The target was a CGCGG family rSAM-modified RiPP protein from Bacillales: MEKNWSVSLEEDNYINNIELLVNDALTAVSQTAKGFYVNIVTPAKLGNPDDYLTDVLQLHFGNKVDAQFIDQCGCGGYVLRVWKSK

The starting binder was a nanobody (VHH): QVQLVESGGGLVQPGGSLRLSCAASGRDFERYAVNWVRQPPGKGLEWVSGILGGTLDPTYADSVEGRFTIIRDNDKKMVYLQMTSLKTEDTAVYYCAKGYDVLYLLRHGYEGQGTQVTVSS

Here is the predicted structure of the unmutated complex.
């Protein structure tokens, strides 16, 4: 994605399978071009994504990414913004 | 559910090579990231390498980059860690784990058998 974009990982299959959510989040970040970000929208029931996504992103991308919890969207989900720095 | 089993460890001299295997069973293996972690004698677990399921992007700890290669074969449901230029400090029990599970293991320890790699003269 050579643009800033968003992906919603809020469907019921993610609530029941956090491993799938984590892997689809990693895929979205991998598909994000350098100099752009992806907003990852996660289910509120799983809590703040900074508690379970940020460390996995650090393992797989290291200093190539910068993740920020930015808000709770009007839909009730939580938004983690991930910049692809390198 | 995806289940992972390690094999391929052994005794090797410094400068030698060894390939570890991680065999997967279960559905949707191709969607899960797979990681290698290791536990050196008397130390805690440390992350070594990981590979994404969909994009196949590999990542490495600084201590192994350039020497180790992670390889994924979705058709055979296998992940490999090709180790070269082995050093005595690479001596450890090696484990493979799924993406999210690796965080729990790094914090709380691993209870599986793993595969022992010993680098010694």
């Amino acid at each position: 994605m050579e643009k800033n974009w968003s992906v919603s990982l809020e469907e019921d299959n993610y609530i029941n399978n956090i491993e799938l959510l984590v892997n689809d989040a990693l895929t979205a970040v991998s598909q994000t071009a350098k100099g752009f970000y992806v907003n990852i929208v996660t289910p509120a029931k799983l809590g703040n994504p900074d508690d379970y996504l940020t460390d996995v992103l650090q393992l797989h991308f290291g200093n190539k990414v910068d993740a920020q919890f930015i808000d709770q969207c009007g839909c009730g989900g939580y938004v983690l913004r991930v910049w692809k720095s390198k | 559910q995806v289940q992972l089993v390690e094999s391929g460890g052994g005794l090797v001299q410094p400068g030698g090579s060894l390939r570890l295997s991680c065999a997967a069973s279960g559905r949707d293996f191709e969607r899960y990231a797979v990681n290698w972690v290791r536990q050196p004698p008397g130390k805690g677990l440390e992350w070594v390498s990981g590979i994404l399921g969909g994009t196949l992007d590999p990542t490495y700890a600084d201590s192994v980059e350039g020497r180790f290669t992670i390889i994924r074969d979705n058709d055979k449901k296998m992940v490999y860690l090709q180790m070269t230029s082995l050093k005595t400090e690479d001596t450890a029990v090696y484990y493979c784990a799924k993406g999210y599970d690796v965080l729990y293991l790094l914090r709380h320890g691993y209870e599986g058998q793993g595969t022992q790699v010993t680098v010694s003269s």

The site was mostly helical. One stretch of the target presented acidic Glu19 and Asp24 and polar Asn23 and Ser30 among hydrophobic side chains, with Asn17 in an adjoining loop. A second supplied Tyr52, Asp55, Val56, Leu59 and His60. Numbering is sequential along each chain and follows no antibody scheme.

Each design made one or more replacements in the best binder so far, the incumbent. All structures and outcomes here were computed, and remain plausible predictions untested by experiment.

## Design 1: N35V

Binder Asn35 hydrogen-bonded to target His60. With valine there, the design came out behind in the prediction and was dropped. It had no reliable pose to inspect, but valine's side chain cannot form hydrogen bonds, so losing that link was a likely cost.

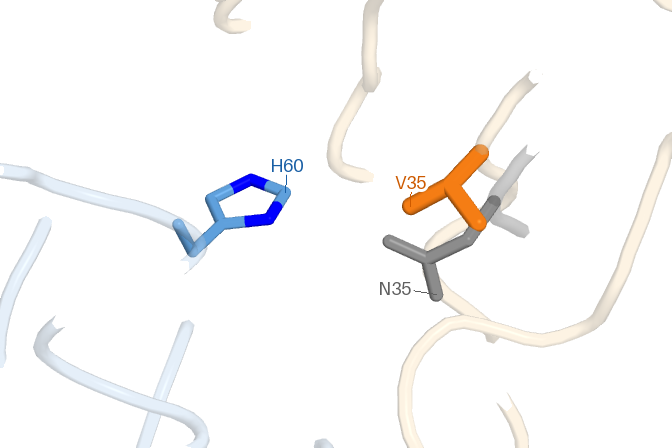
N35V beside target His60, with the old side chain gray, the new one orange and the target blue. Throughout, dashed lines are the polar contacts of just the one model drawn; only those that persist from model to model count as bonds in the text.

## Design 2: R31N+N35R

Binder Arg31 lay against target Leu20 and formed a salt bridge with Asp24, while binder Asn35 bonded to target His60. The pair of replacements was predicted to destabilize the complex greatly, leaving the binder's placement uncertain. Either the loss of charge at 31 or the added bulk at 35 could have been responsible.

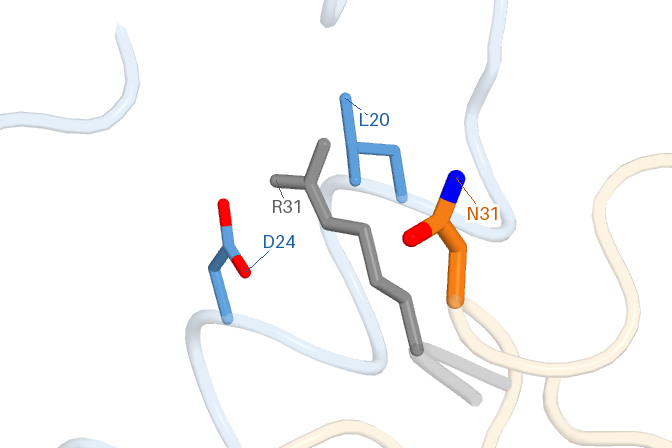
R31N with target Leu20 and Asp24.

## Design 3: Y32S

Binder Tyr32 hydrogen-bonded to target Asn17 and rested on Glu19 and Asn23. Serine came out far behind in the prediction, with no dependable docking geometry. It kept a hydroxyl, but probably lacked the reach and packing surface of the ring.

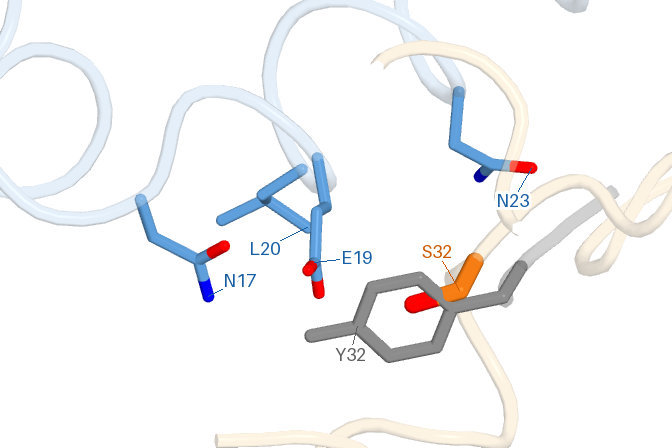
Y32S among target Asn17, Glu19, Leu20 and Asn23.

## Design 4: L52I

Binder Leu52 touched target Leu26 and His60. Its isomer left the prediction essentially unchanged, and the starting binder remained the incumbent. Ile52 kept both partners and added target Phe61, while binder Tyr100 lost contact with target Tyr52. This hydrophobic patch apparently accepted either branching pattern.

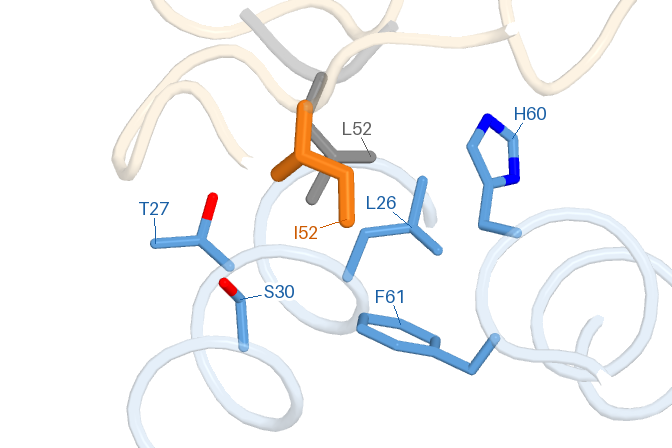
L52I with target Leu26, His60 and Phe61.

## Design 5: Y104I

Binder Tyr104 had no consistent contact with the target. Isoleucine was predicted to stabilize the complex greatly, and this design became the incumbent.

Ile104 had no consistent contact either. Elsewhere, binder Trp47 now packed against target His60, binder Thr59 hydrogen-bonded to that histidine, and binder Leu103 reached target Tyr52. The benefit seemed indirect, perhaps because the loop carrying position 104 settled differently.

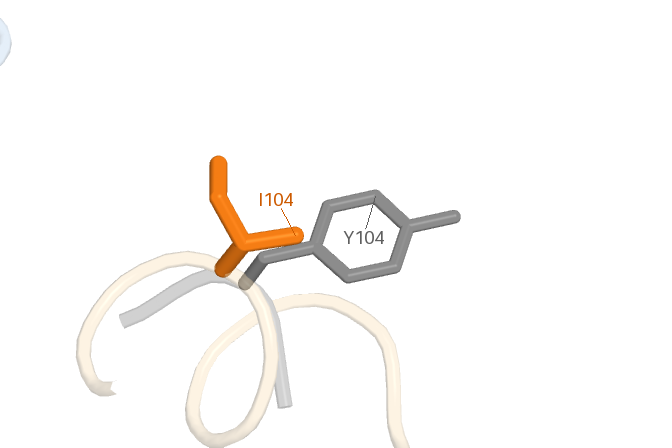
Y104I, with no target residue near enough to draw.

## Design 6: L103Y

Binder Leu103 nestled against target Tyr52, Asp55 and Val56. Tyrosine put the design far behind the new incumbent in the prediction. No trustworthy pose emerged, but a larger, rigid ring with a polar tip may have fitted poorly where leucine met the helix.

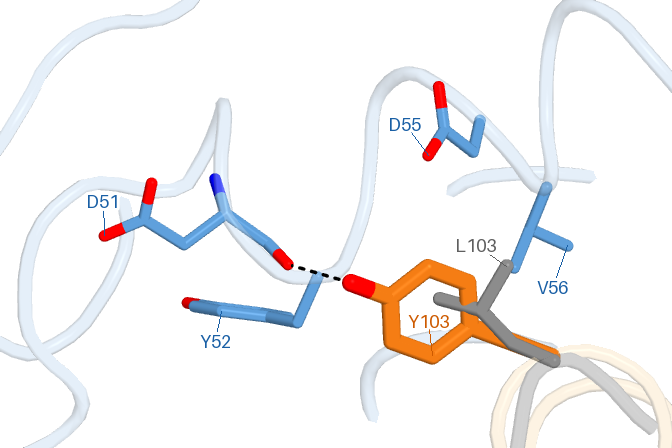
L103Y facing target Asp51, Tyr52, Asp55 and Val56.

## Design 7: Y32K

In the incumbent, Tyr32 bonded to target Asn17 and leaned on Glu19. Lysine was predicted to destabilize the complex severely, and the pose was unresolved. A positive charge near a glutamate might look attractive, yet both lysine and serine fared badly, suggesting that tyrosine's shape and bonding mattered here.

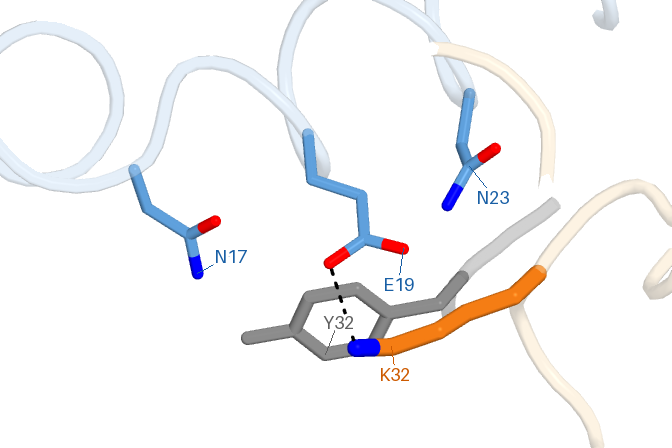
Y32K near target Asn17, Glu19 and Asn23.

## Design 8: A33L

Binder Ala33 made a backbone hydrogen bond to target Asn23. Leucine came out ahead in the prediction and was carried forward with Y104I. It kept the bond and added packing against target Asn23 and His60, probably filling space between the two helical stretches that a methyl group had left open.

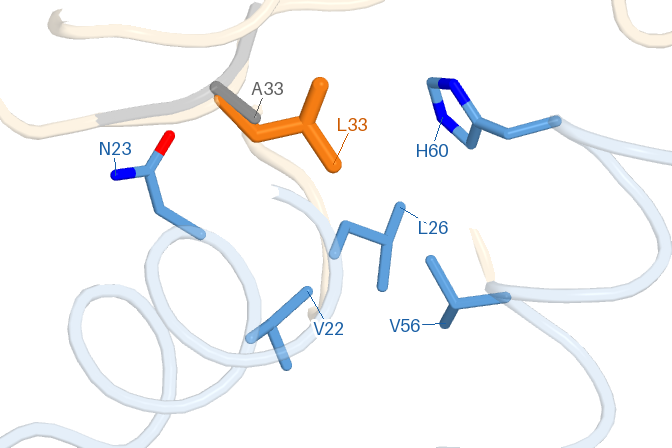
A33L amid target Val22, Asn23, Leu26, Val56 and His60.

## Design 9: D101N

Binder Asp101 bonded through its backbone to target Glu19, with their negative charges close together. Neutral asparagine was predicted to destabilize the complex. The backbone bond survived, but binder Tyr100 stopped packing against target Glu19, and binder Arg107 lost a hydrogen bond to the backbone of target Asp51. Removing an apparent repulsion was seemingly not enough to help.

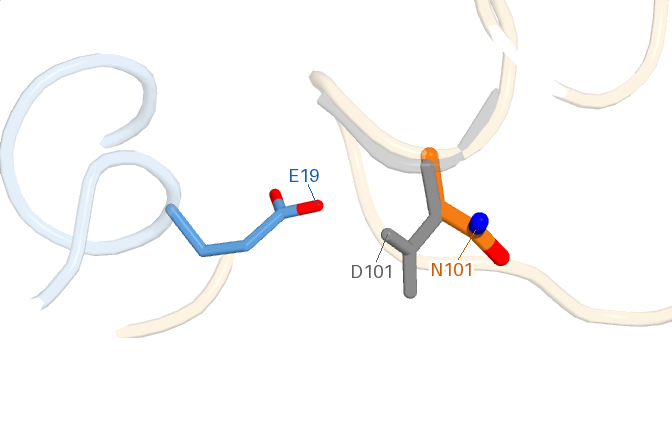
D101N next to target Glu19.

## Design 10: G50S

Binder Gly50 only grazed target His60. The serine design came out behind in the prediction. Ser50 gained a hydrogen bond to that histidine, but binder Leu33, Tyr100 and Leu103 lost packing against target Asn23, Glu19 and Tyr52, respectively. Making room for a side chain may have cost more than the bond returned.

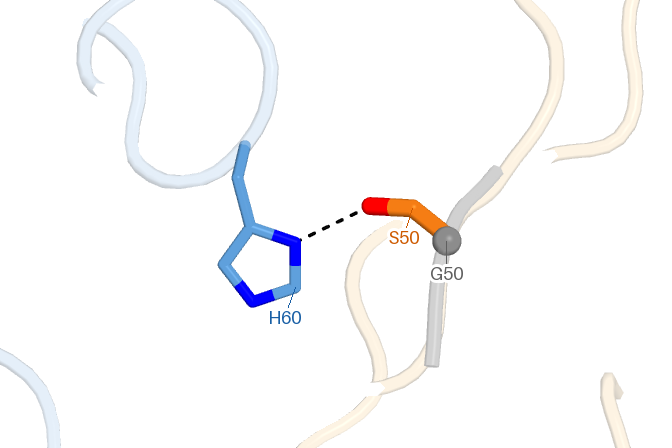
G50S alongside target His60.

## Design 11: N35H+Y100N

Binder Asn35 bonded to target His60. Binder Tyr100 packed against target Ile18, Glu19 and Tyr52, and its backbone bonded to Glu19. In the prediction, this design came out far behind.

His35 merely brushed target Val56 and Leu59. Asn100 kept the backbone bond, touched target Tyr52 and bonded to its backbone, but gave up packing against Ile18 and Glu19. Either replacement could have explained the setback.

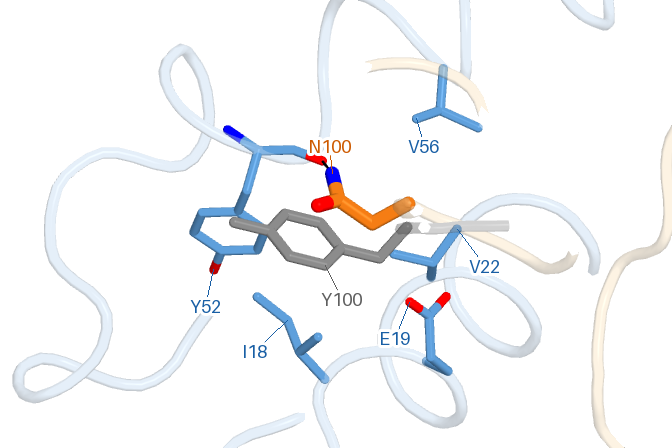
Y100N with target Ile18, Glu19 and Tyr52.

## Design 12: D57E+D101E

Binder Asp57 hydrogen-bonded to target Ser30, and binder Asp101 made its backbone bond to target Glu19 with the like charges still close. Lengthening both side chains was predicted to stabilize the complex, and both replacements joined the incumbent.

Both bonds persisted, and the close approach of charges disappeared, although binder Tyr100 no longer packed against target Glu19. Glutamate may have placed the charge at 101 better, or reached target Ser30 more comfortably from 57. Neither replacement was tried alone.

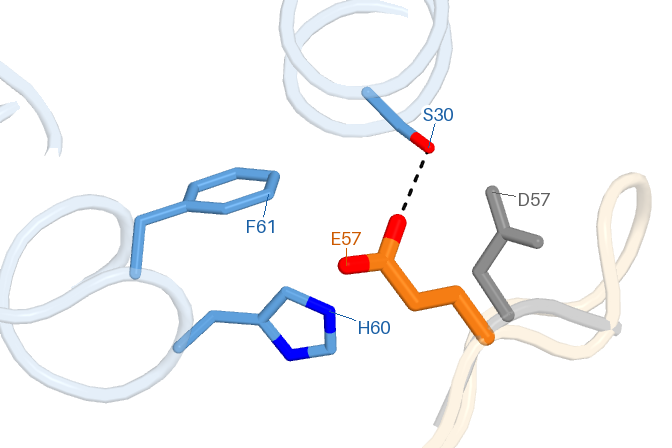
D57E with target Ser30, His60 and Phe61.

## Design 13: G53K+E57R

Binder Gly53 made a backbone bond to target Asn23, and binder Glu57 bonded to target Ser30. A large destabilization of the complex was predicted. Both bonds vanished: Lys53 only skimmed target Thr27, and Arg57 found no lasting partner. Long, positive side chains seemed ill suited to at least one of these positions.

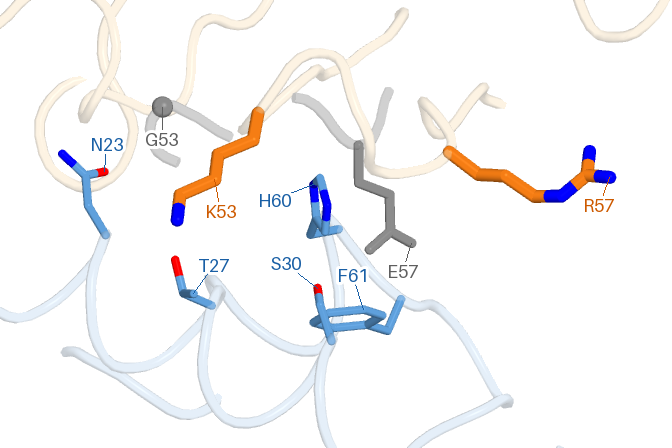
G53K+E57R near target Asn23, Thr27 and Ser30.

## Design 14: I51A+G99D

Binder Ile51 had marginal contact with target His60, and the backbone of binder Gly99 bonded to target Glu19. The design came out far behind in the prediction.

Ala51 packed against target His60. Asp99 kept its backbone bond, pressed against target Val22, Val56 and His60, and bonded to the histidine. However, binder Leu33 and Gly53 lost their backbone bonds to target Asn23. Wedging a charge among valines may have shifted the interface, though I51A could also have contributed.

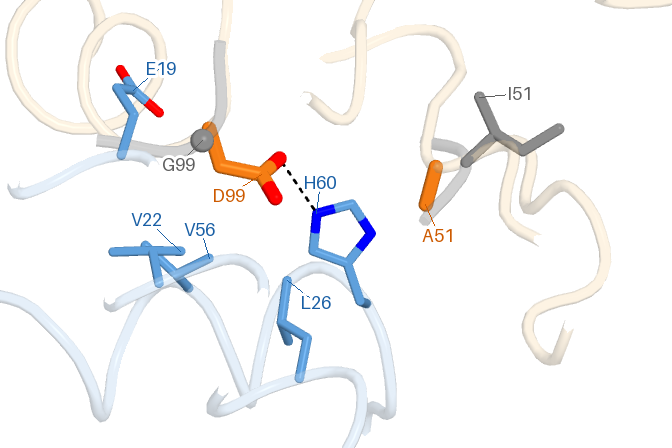
I51A+G99D with target Glu19, Val22, Val56 and His60.

## Design 15: I51V

The incumbent's Ile51 scarcely reached target His60. Valine came out level in the prediction and was not kept. It made no regular target contact, suggesting that the extra carbon of isoleucine added little to the interface.

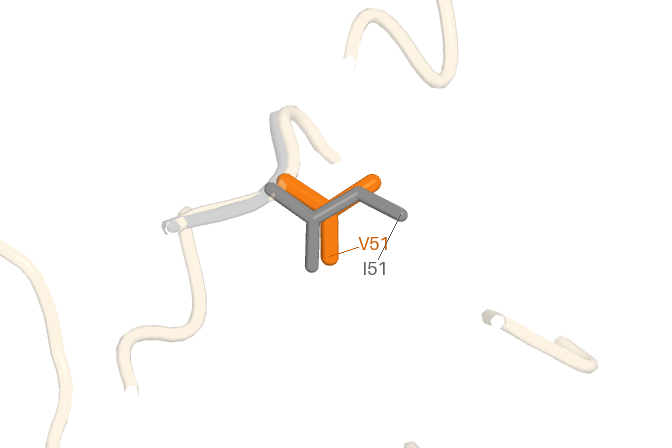
I51V, with no target residue within drawing range.

## Design 16: Y100T

Binder Tyr100 rested on target Ile18 and Tyr52, with a backbone bond to Glu19. Threonine was predicted to destabilize the complex sharply. It kept that bond and added packing and further hydrogen bonding to Glu19, but lost Ile18 and Tyr52. The new contacts apparently could not substitute for a broad ring.

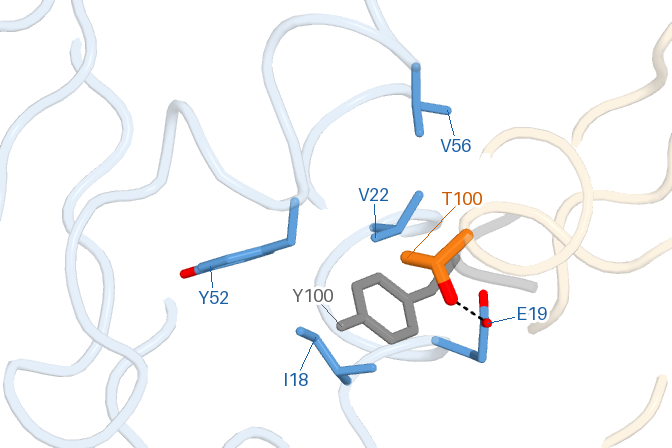
Y100T among target Ile18, Glu19, Val22, Tyr52 and Val56.

## Design 17: Y100F

This replacement removed only the hydroxyl from binder Tyr100, which lay against target Ile18 and Tyr52. The prediction hardly moved, and the incumbent stayed. Phe100 preserved that packing and the backbone bond to target Glu19, implying that the ring mattered and the hydroxyl was dispensable.

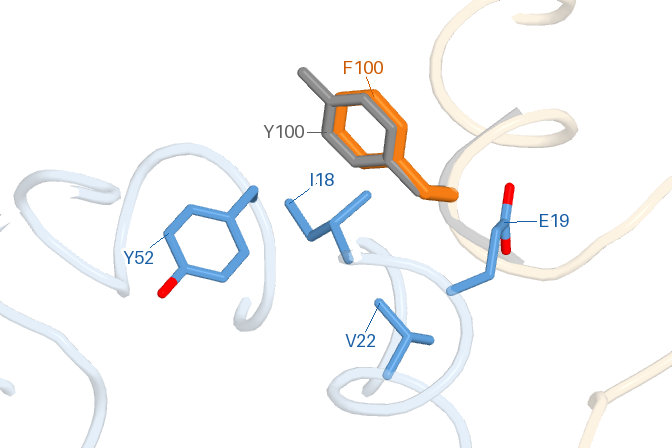
Y100F beside target Ile18, Glu19, Val22 and Tyr52.

## Design 18: L33A+G54I

Binder Leu33 packed against target Asn23 and made a backbone bond to it, while binder Gly54 touched it only lightly. The pair came out behind in the prediction.

Ala33 kept the bond without the packing, and Ile54 met target Thr27. Binder Arg31 and Gly53 lost backbone bonds to target Asn23, and binder Tyr32 lost its bond to target Asn17, though some contacts formed elsewhere. Undoing A33L probably contributed; the effect of Ile54 alone was unknown.

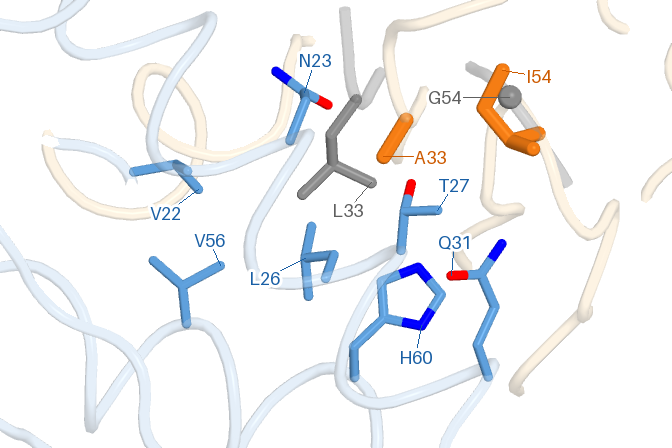
L33A+G54I with target Asn23, Thr27 and His60.

## Design 19: L33A+Y100F

Binder Leu33 lay against target Asn23, and binder Tyr100 against target Ile18 and Tyr52. Together the replacements were predicted to destabilize the complex. Both positions kept their backbone bonds, but Ala33 lost its packing and Phe100 traded target Tyr52 for Val22. Since Y100F alone had been neutral, losing Leu33 was the likelier cause.

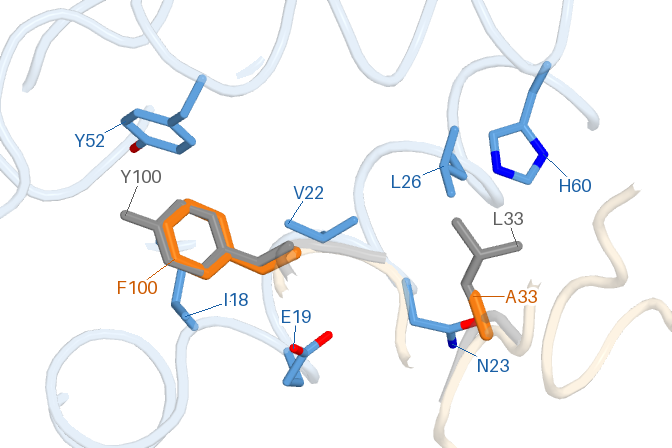
L33A+Y100F with target Ile18, Val22, Asn23 and Tyr52.

## The final binder and what the predictions favored

Design 12 was the best overall, carrying A33L+D57E+D101E+Y104I. It came out far ahead of the start in the prediction, with a confidently modelled interface.

Its sequence was: QVQLVESGGGLVQPGGSLRLSCAASGRDFERYLVNWVRQPPGKGLEWVSGILGGTLEPTYADSVEGRFTIIRDNDKKMVYLQMTSLKTEDTAVYYCAKGYEVLILLRHGYEGQGTQVTVSS

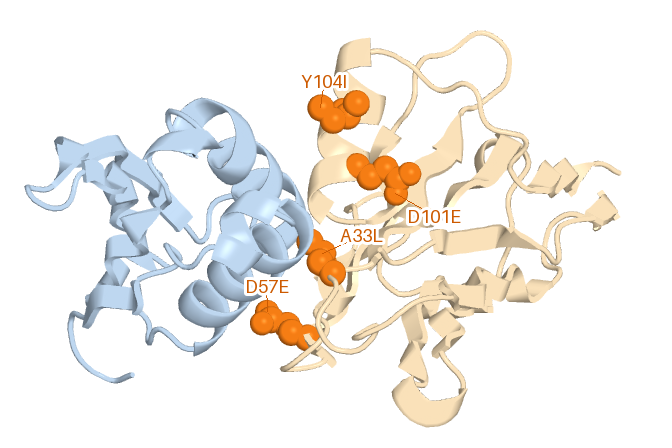
The final complex, with the target pale blue, the binder pale orange and the side chains changed from the start as orange spheres.

The predictions favored a binder that laid well-fitted hydrophobic side chains across the target's helices. These were an aromatic ring at binder position 100 for target Ile18 and Tyr52, leucine at 103 for target Tyr52, Asp55 and Val56, leucine at 33 for target Asn23, and leucine or isoleucine at 52 for target Leu26 and His60. Binder Trp47 and Leu106, never varied, covered target Leu59. Isoleucine was strongly favored over tyrosine at binder position 104, despite lacking a steady contact.

Around that packing, the favored binder kept Tyr32 for target Asn17, retained its own Asn35, and carried glutamates at 57 and 101, supported only as a pair. Its Arg31 and Arg107 formed salt bridges with target Asp24 and Asp55. Its backbone held target Asn23 from positions 31, 33 and 53, and target Glu19 from 99 through 101.

The predictions argued against giving up the rings at binder positions 32 and 100, putting tyrosine at 103, or neutralizing 101 with asparagine. Every design that replaced a binder glycine at 50, 53, 54 or 99 also fell behind, although only G50S was tried alone. New hydrogen bonds tended not to pay when they came at the expense of existing packing or backbone bonds.